Engineer: The target is a Cytophagales response regulator with CheY-like receiver, AAA-type ATPase and DNA-binding domains. The portion used is: MRKRVLIVEDDYFVRTLLNFLLKEQFEVVTVENGHKGLIWMDKGNLPDLILSDIDMPQLDGFDLLNHLKRSGYYRDIPVIMLTGFDDSATKDRCMTAGAAGCLTKPFNPPDLLKAINLVIDNHKQSVADA

The starting nanobody, numbered sequentially along its chain, is: QVQLQESGGGLVQAGGSLRLSCAASGSGYTIFPMGWYRQAPGKEREFVAGIEEDGDAGYADSVKGRFTISRDNAKNTVYLQMNSLKPEDTAVYYCAVIALRRDPRTGEVIEATLYWGQGTQVTVSS

Predicted structure:
Amino acid sequence: MRKRVLIVEDDYFVRTLLNFLLKEQFEVVTVENGHKGLIWMDKGNLPDLILSDIDMPQLDGFDLLNHLKRSGYYRDIPVIMLTGFDDSATKDRCMTAGAAGCLTKPFNPPDLLKAINLVIDNHKQSVADA
Amino acid sequence: QVQLQESGGGLVQAGGSLRLSCAASGSGYTIFPMGWYRQAPGKEREFVAGIEEDGDAGYADSVKGRFTISRDNAKNTVYLQMNSLKPEDTAVYYCAVIALRRDPRTGEVIEATLYWGQGTQVTVSS
């Protein structure tokens, strides 16, 4: 059964590119903001990984991450954050907030796929060890 | 490298129409997706419309029903038909494309780069 990736990204071009790059390996769902992502999950949908932009209107990526980590149902879903800033402070903030990874835009397509697979594989190992 | 040639802007009265075009050229790249963003004075650049190679199109809510995007894949050219224009459509319109490069041995996408046009002024008078 294919792993399901929820993409939370407000930019049409970035969202379309991410869908295109990932759809060969994953079941891909895209939403334009954190609110729509939460609505999709609250309808009984559960992704294996969330790929979320940080800078979004309404509910930004850190707001979304914090909400997920407070939920008993959602807190174990790994989240990779996308940022336009390649600096250690942003990356540290992502990891401190509980993200499974933090990637800089513009992203390199092979590196993106590698990061997603690594996070999914590590999540499997953590669940197995529990 | 990818080059973008934009045309079709200008001054039009409210209720009028304009058609923008943008031709992308560059060897060794597949162009995907294509579209437009716009920027009004004092505002951030915002998405207007985009279209994928297979013709799937997306629109900002503010232009749905008034604007139509299309593309000619043989010419790598995207068109934006803007009907029922309003003064709030006044902006510089930027063509945007993503150019993909693939590893010729594996076919995997190894590069995806966003290119912007120089911008085309559209002014809608009341």

How does it sit?

Analyst: Every structure and effect here is computed by a predictive model rather than measured. The nanobody covers a largely helical, hydrophobic patch. Its P33, Y37, F47, A96, I98 and L114 surround target F13, while Y37 hydrogen-bonds to target D11 and the G50 backbone to target Y12. Binder F32, P33 and E52 meet target T16, and CDR3 extends across target L17, F20, L21 and P109.

Engineer: What does F to W at position 32, in CDR1, do?

Analyst: It is predicted to impair binding. Tryptophan keeps phenylalanine's contacts with target T16 and F20 and adds L17, while binder V109 gains target F20. These added contacts do not explain the decline.

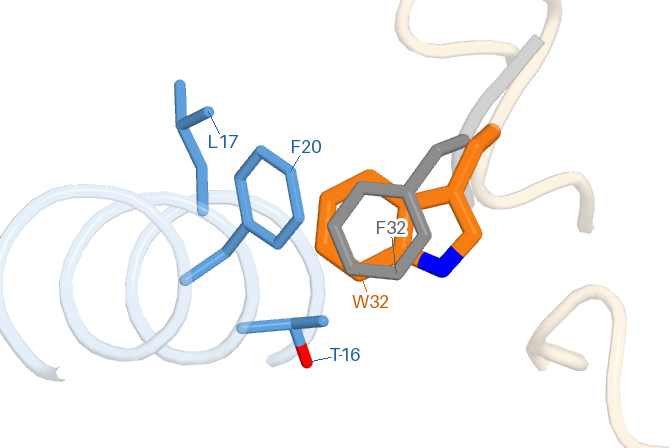
F to W at position 32 beside target T16, L17 and F20, with the old side chain gray, the new orange and target residues blue. Only one of the repeated predictions is pictured each time, with dashes for its possible hydrogen bonds; the text follows the consensus of the predictions, so the two can differ.

Engineer: And G to A at position 58, in CDR2?

Analyst: Predicted affinity is about unchanged. The added methyl rests against target Y12, which glycine only grazes, but binder F47 loses target F13. The two effects may cancel, and the starting design remains the current lead.

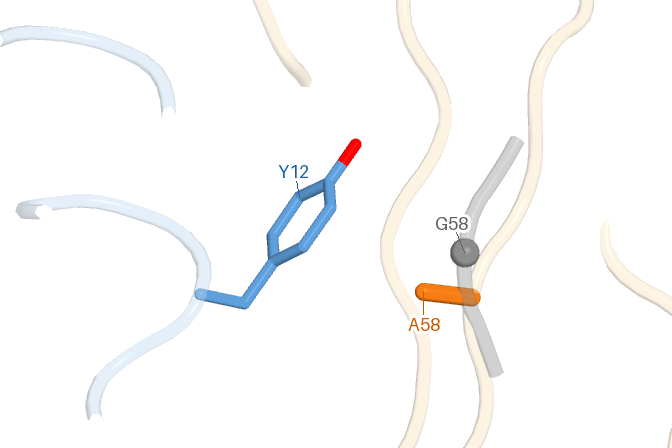
G to A at position 58, with target Y12.

Engineer: What about M to Y at position 34 with L to P at position 114?

Analyst: This mutant is predicted to bind worse. In CDR1, either residue at 34 only brushes target F13. In CDR3, proline gives up leucine's contact with that ring, and binder F47 loses it too. Thinner packing is a plausible cause, though neither substitution is tested alone.

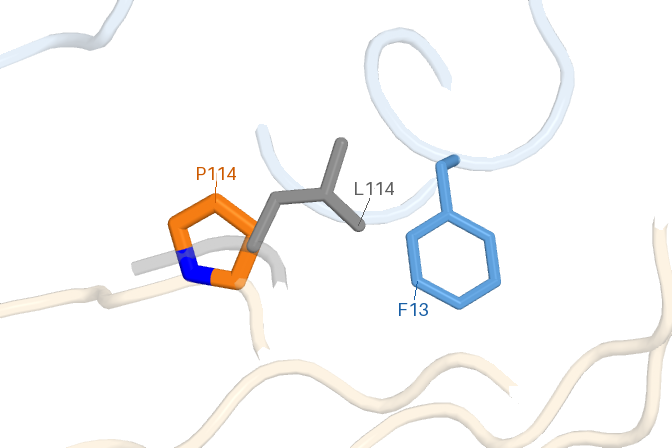
L to P at position 114, with target F13.

Engineer: G to I at position 58, plus A to L at position 112?

Analyst: Predicted affinity decreases sharply. Isoleucine lies against target Y12, and leucine in CDR3 adds target F20 to alanine's L17 contact. However, binder E52 loses target T16, and binder V109 loses target L21. The combined bulk may displace neighbouring parts of the interface.

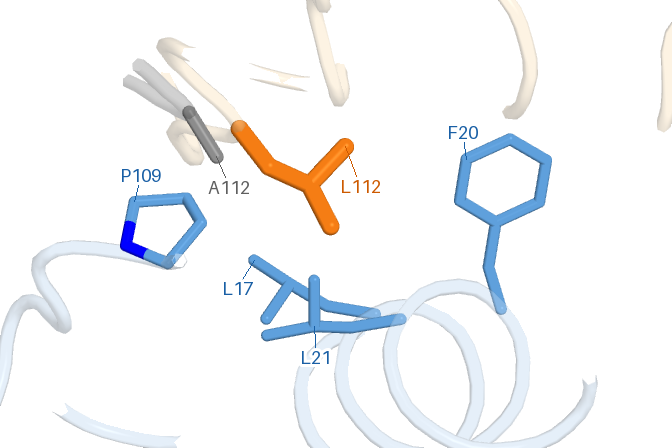
A to L at position 112, with target L17, F20, L21 and P109.

Engineer: How does P to K at position 33, in CDR1, fare?

Analyst: It is predicted to be damaging. Proline touches target F13 and T16; lysine lies along Y12 and F13 and hydrogen-bonds to T16. Binder F32 gains target L17 and binder Y37 presses against target D11, but binder F32 and E52 both lose T16. The hydrogen bond may not repay the cost of partly burying a charge.

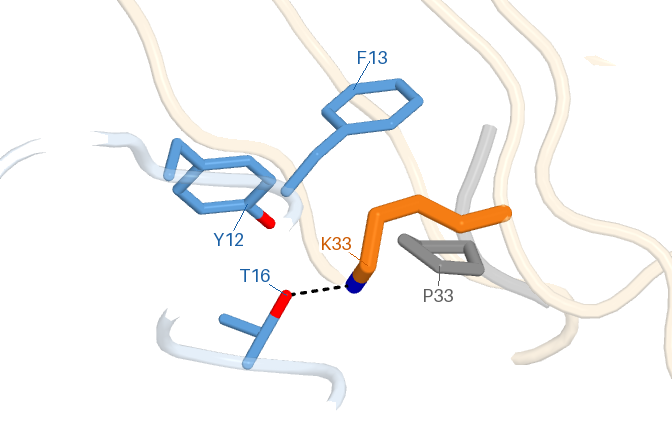
P to K at position 33, with target Y12, F13 and T16.

Engineer: Within CDR3, A to G at position 96 with L to V at position 114?

Analyst: The pair is predicted to be tolerated, without a gain, so it is not kept. Both smaller residues recede from target F13, as does binder F47. New interactions may compensate: binder Y37 hydrogen-bonds to the F13 backbone, while target Y12 meets binder P33 and hydrogen-bonds to the I51 backbone.

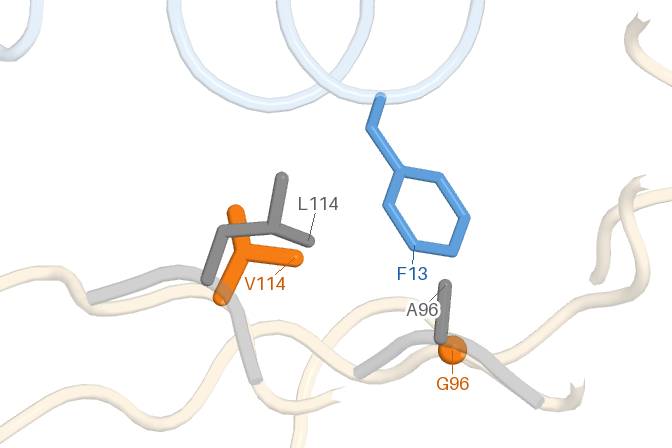
L to V at position 114 and A to G at position 96, with target F13.

Engineer: G to W at position 50, with E to M at position 111?

Analyst: Together they are predicted to be severely damaging. Originally, the G50 backbone in CDR2 bonds to target Y12, and E111 in CDR3 skims target P109. The mutant cannot be placed reliably, so its contacts are unknown. Tryptophan may lack room, but that is conjecture.

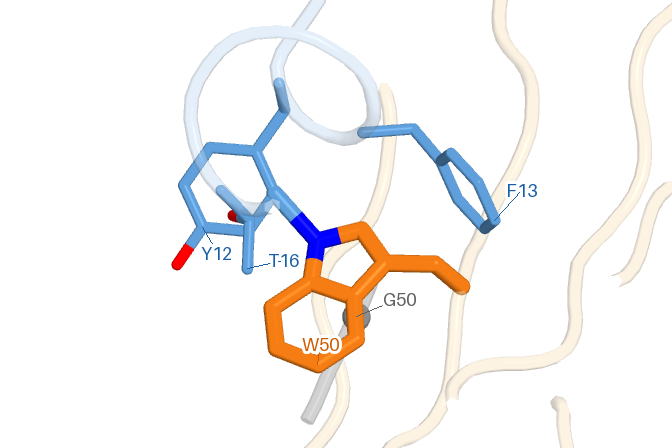
G to W at position 50, with target Y12, F13 and T16.

Engineer: What follows from V to K at position 109, in CDR3?

Analyst: Predicted affinity decreases. Valine sits against target L21 and P109. Lysine keeps L21, exchanges P109 for F20 and forms a salt bridge with target E24. That pairing apparently does not replace the fit of a compact hydrophobic side chain.

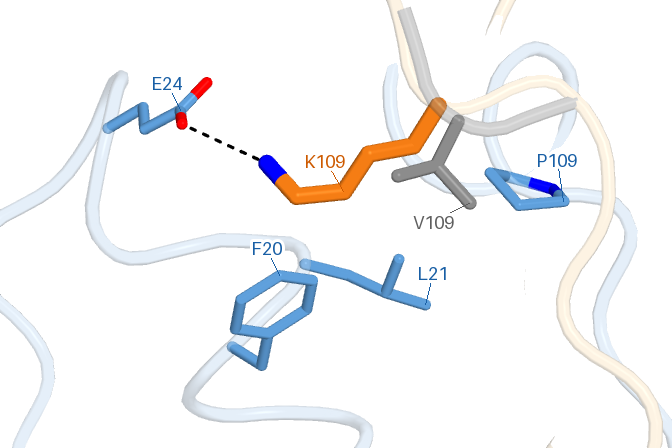
V to K at position 109, with target F20, L21, E24 and P109.

Engineer: And G to I at position 35, in CDR1?

Analyst: The mutant is predicted to bind far worse. Isoleucine presses on target F13, which glycine scarcely reaches, but binder P33, Y37 and F47 all lose that ring. Glycine probably leaves the space that F13 occupies.

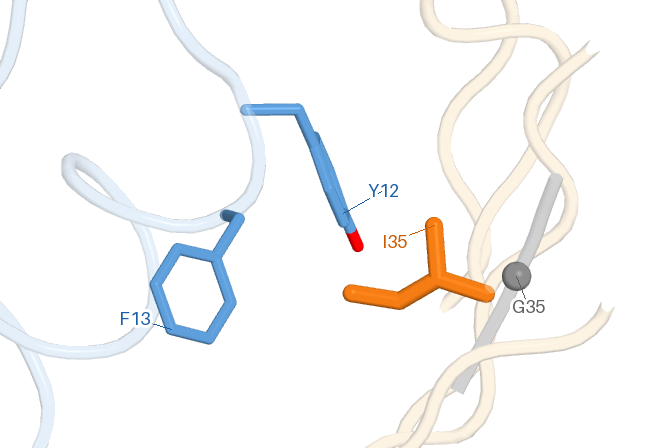
G to I at position 35, with target Y12 and F13.

Engineer: F to W at position 32 again, now with I to L at position 110?

Analyst: This combination is predicted to impair binding. Tryptophan again adds target L17, while binder P33 loses target T16. Either CDR3 residue at 110 only skirts target N108, P109 and P110. The result is consistent with tryptophan's effect alone.

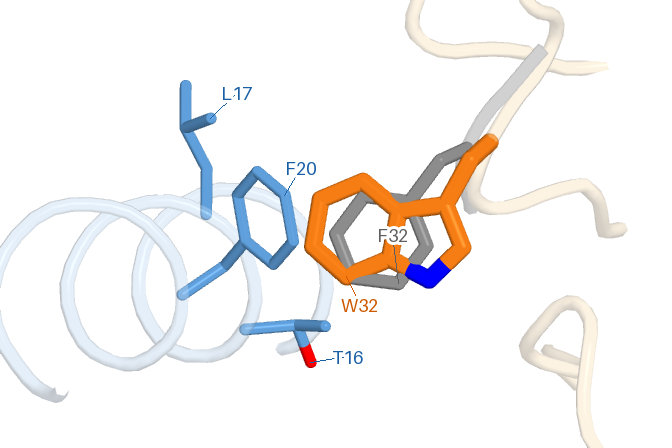
F to W at position 32, with target T16, L17 and F20.

Engineer: What about I to F at position 98, in CDR3?

Analyst: It is predicted to be tolerated, with no advantage. Both side chains contact target F13 and L17, suggesting that either a branched or an aromatic hydrophobe can cover this spot.

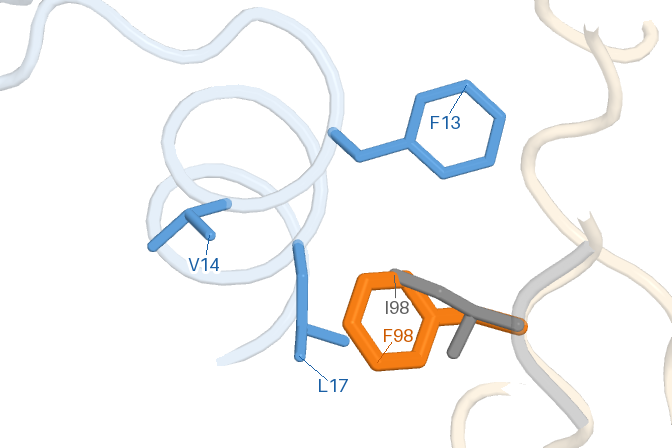
I to F at position 98, with target F13, V14 and L17.

Engineer: F to L at position 32?

Analyst: Predicted affinity holds roughly steady. Leucine retains target T16 and F20 and adds L17, and the binder's D56 backbone gains a hydrogen bond to target Y12. An aromatic ring seems unnecessary here.

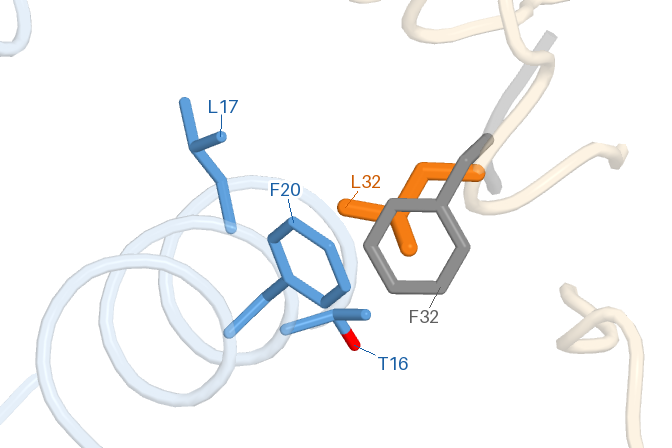
F to L at position 32, with target T16, L17 and F20.

Engineer: D to T at position 56, in CDR2?

Analyst: This is predicted to be neutral. Both residues make only glancing contact with target Y12, so the charge probably matters little. The current lead is still the starting design.

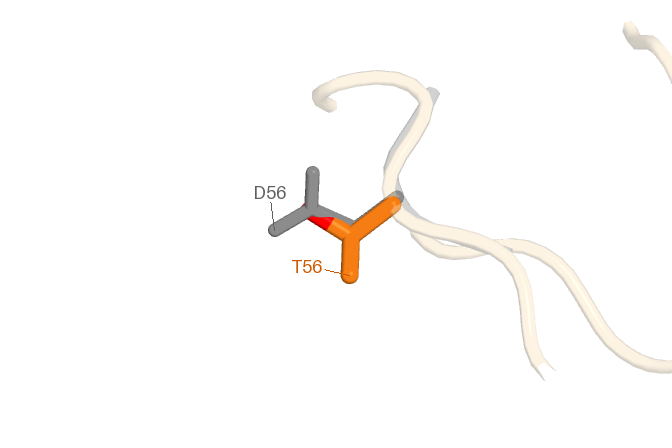
D to T at position 56, with no target residue close enough to draw.

Engineer: In CDR1, Y to L at position 29 with T to S at position 30?

Analyst: The pair is predicted to improve binding, and this mutant becomes the current lead. Neither position consistently touches the target before or after, so contacts do not explain the gain. An effect on loop shape is possible, and neither substitution can be credited separately.

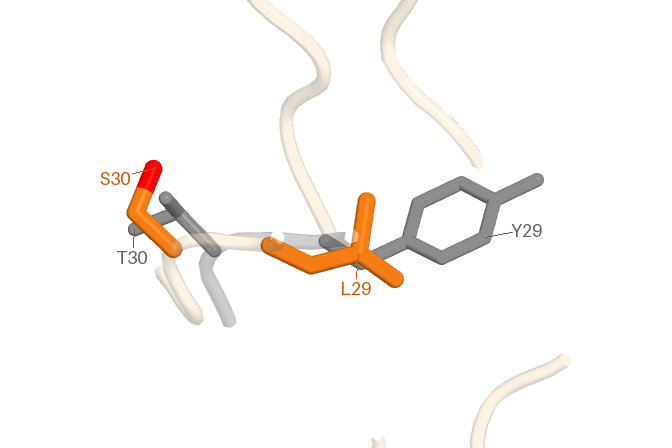
Y to L at position 29 and T to S at position 30, with no target residue close enough to draw.

Engineer: On that background, P to L at position 33?

Analyst: Predicted affinity increases, and the substitution is kept. Leucine preserves proline's contacts with target F13 and T16 and adds Y12. Binder F32 gains target L17, and the backbone hydrogen bond to Y12 moves from binder G50 to G58. Lysine also reaches Y12, so leucine's advantage may come from filling this space without a charge.

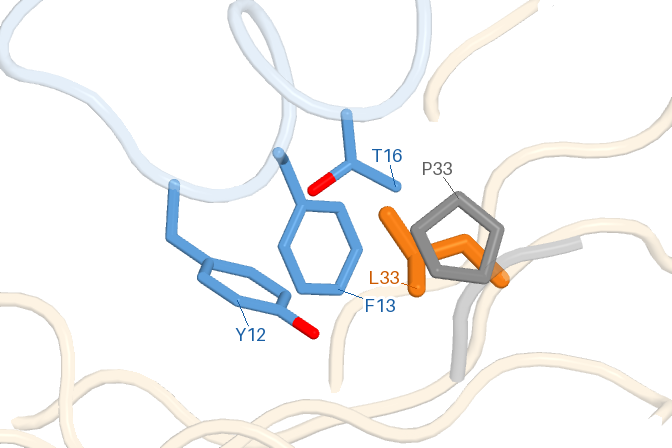
P to L at position 33, with target Y12, F13 and T16.

Engineer: Which design is best overall?

Analyst: The one combining L29, S30 and L33. It is predicted to bind far better than the start, with a confidently modelled interface: QVQLQESGGGLVQAGGSLRLSCAASGSGLSIFLMGWYRQAPGKEREFVAGIEEDGDAGYADSVKGRFTISRDNAKNTVYLQMNSLKPEDTAVYYCAVIALRRDPRTGEVIEATLYWGQGTQVTVSS

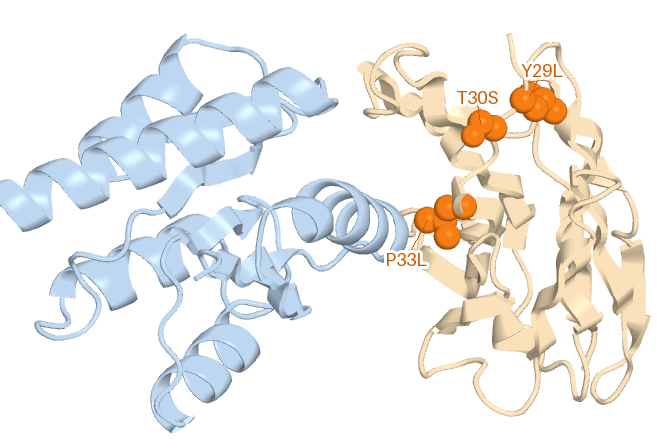
The final complex, with the target pale blue, the binder pale orange and side chains that differ from the start as orange spheres.

Engineer: What does this target want from a binder?

Analyst: The predictions favor a hydrophobic pocket around target F13, lined by binder L33, Y37, F47, A96, I98 and L114, with G35 leaving room. Position 98 also accepts phenylalanine, and 96 and 114 tolerate shrinking together. Along target L17, F20 and L21, they favor nonpolar cover from phenylalanine or leucine at binder position 32, plus L100, V109 and A112. Hydrogen bonds link binder Y37 to target D11 and the CDR2 backbone to target Y12. Away from the interface, binder L29 and S30 are favored as a pair.

They disfavor isoleucine at 35, tryptophan at 32 and lysine at 33 or 109, as well as the binder pairs Y34 with P114, I58 with L112, and W50 with M111. Extra contacts alone do not ensure better predicted binding: a side chain apparently needs to suit the surface and leave room for its neighbours.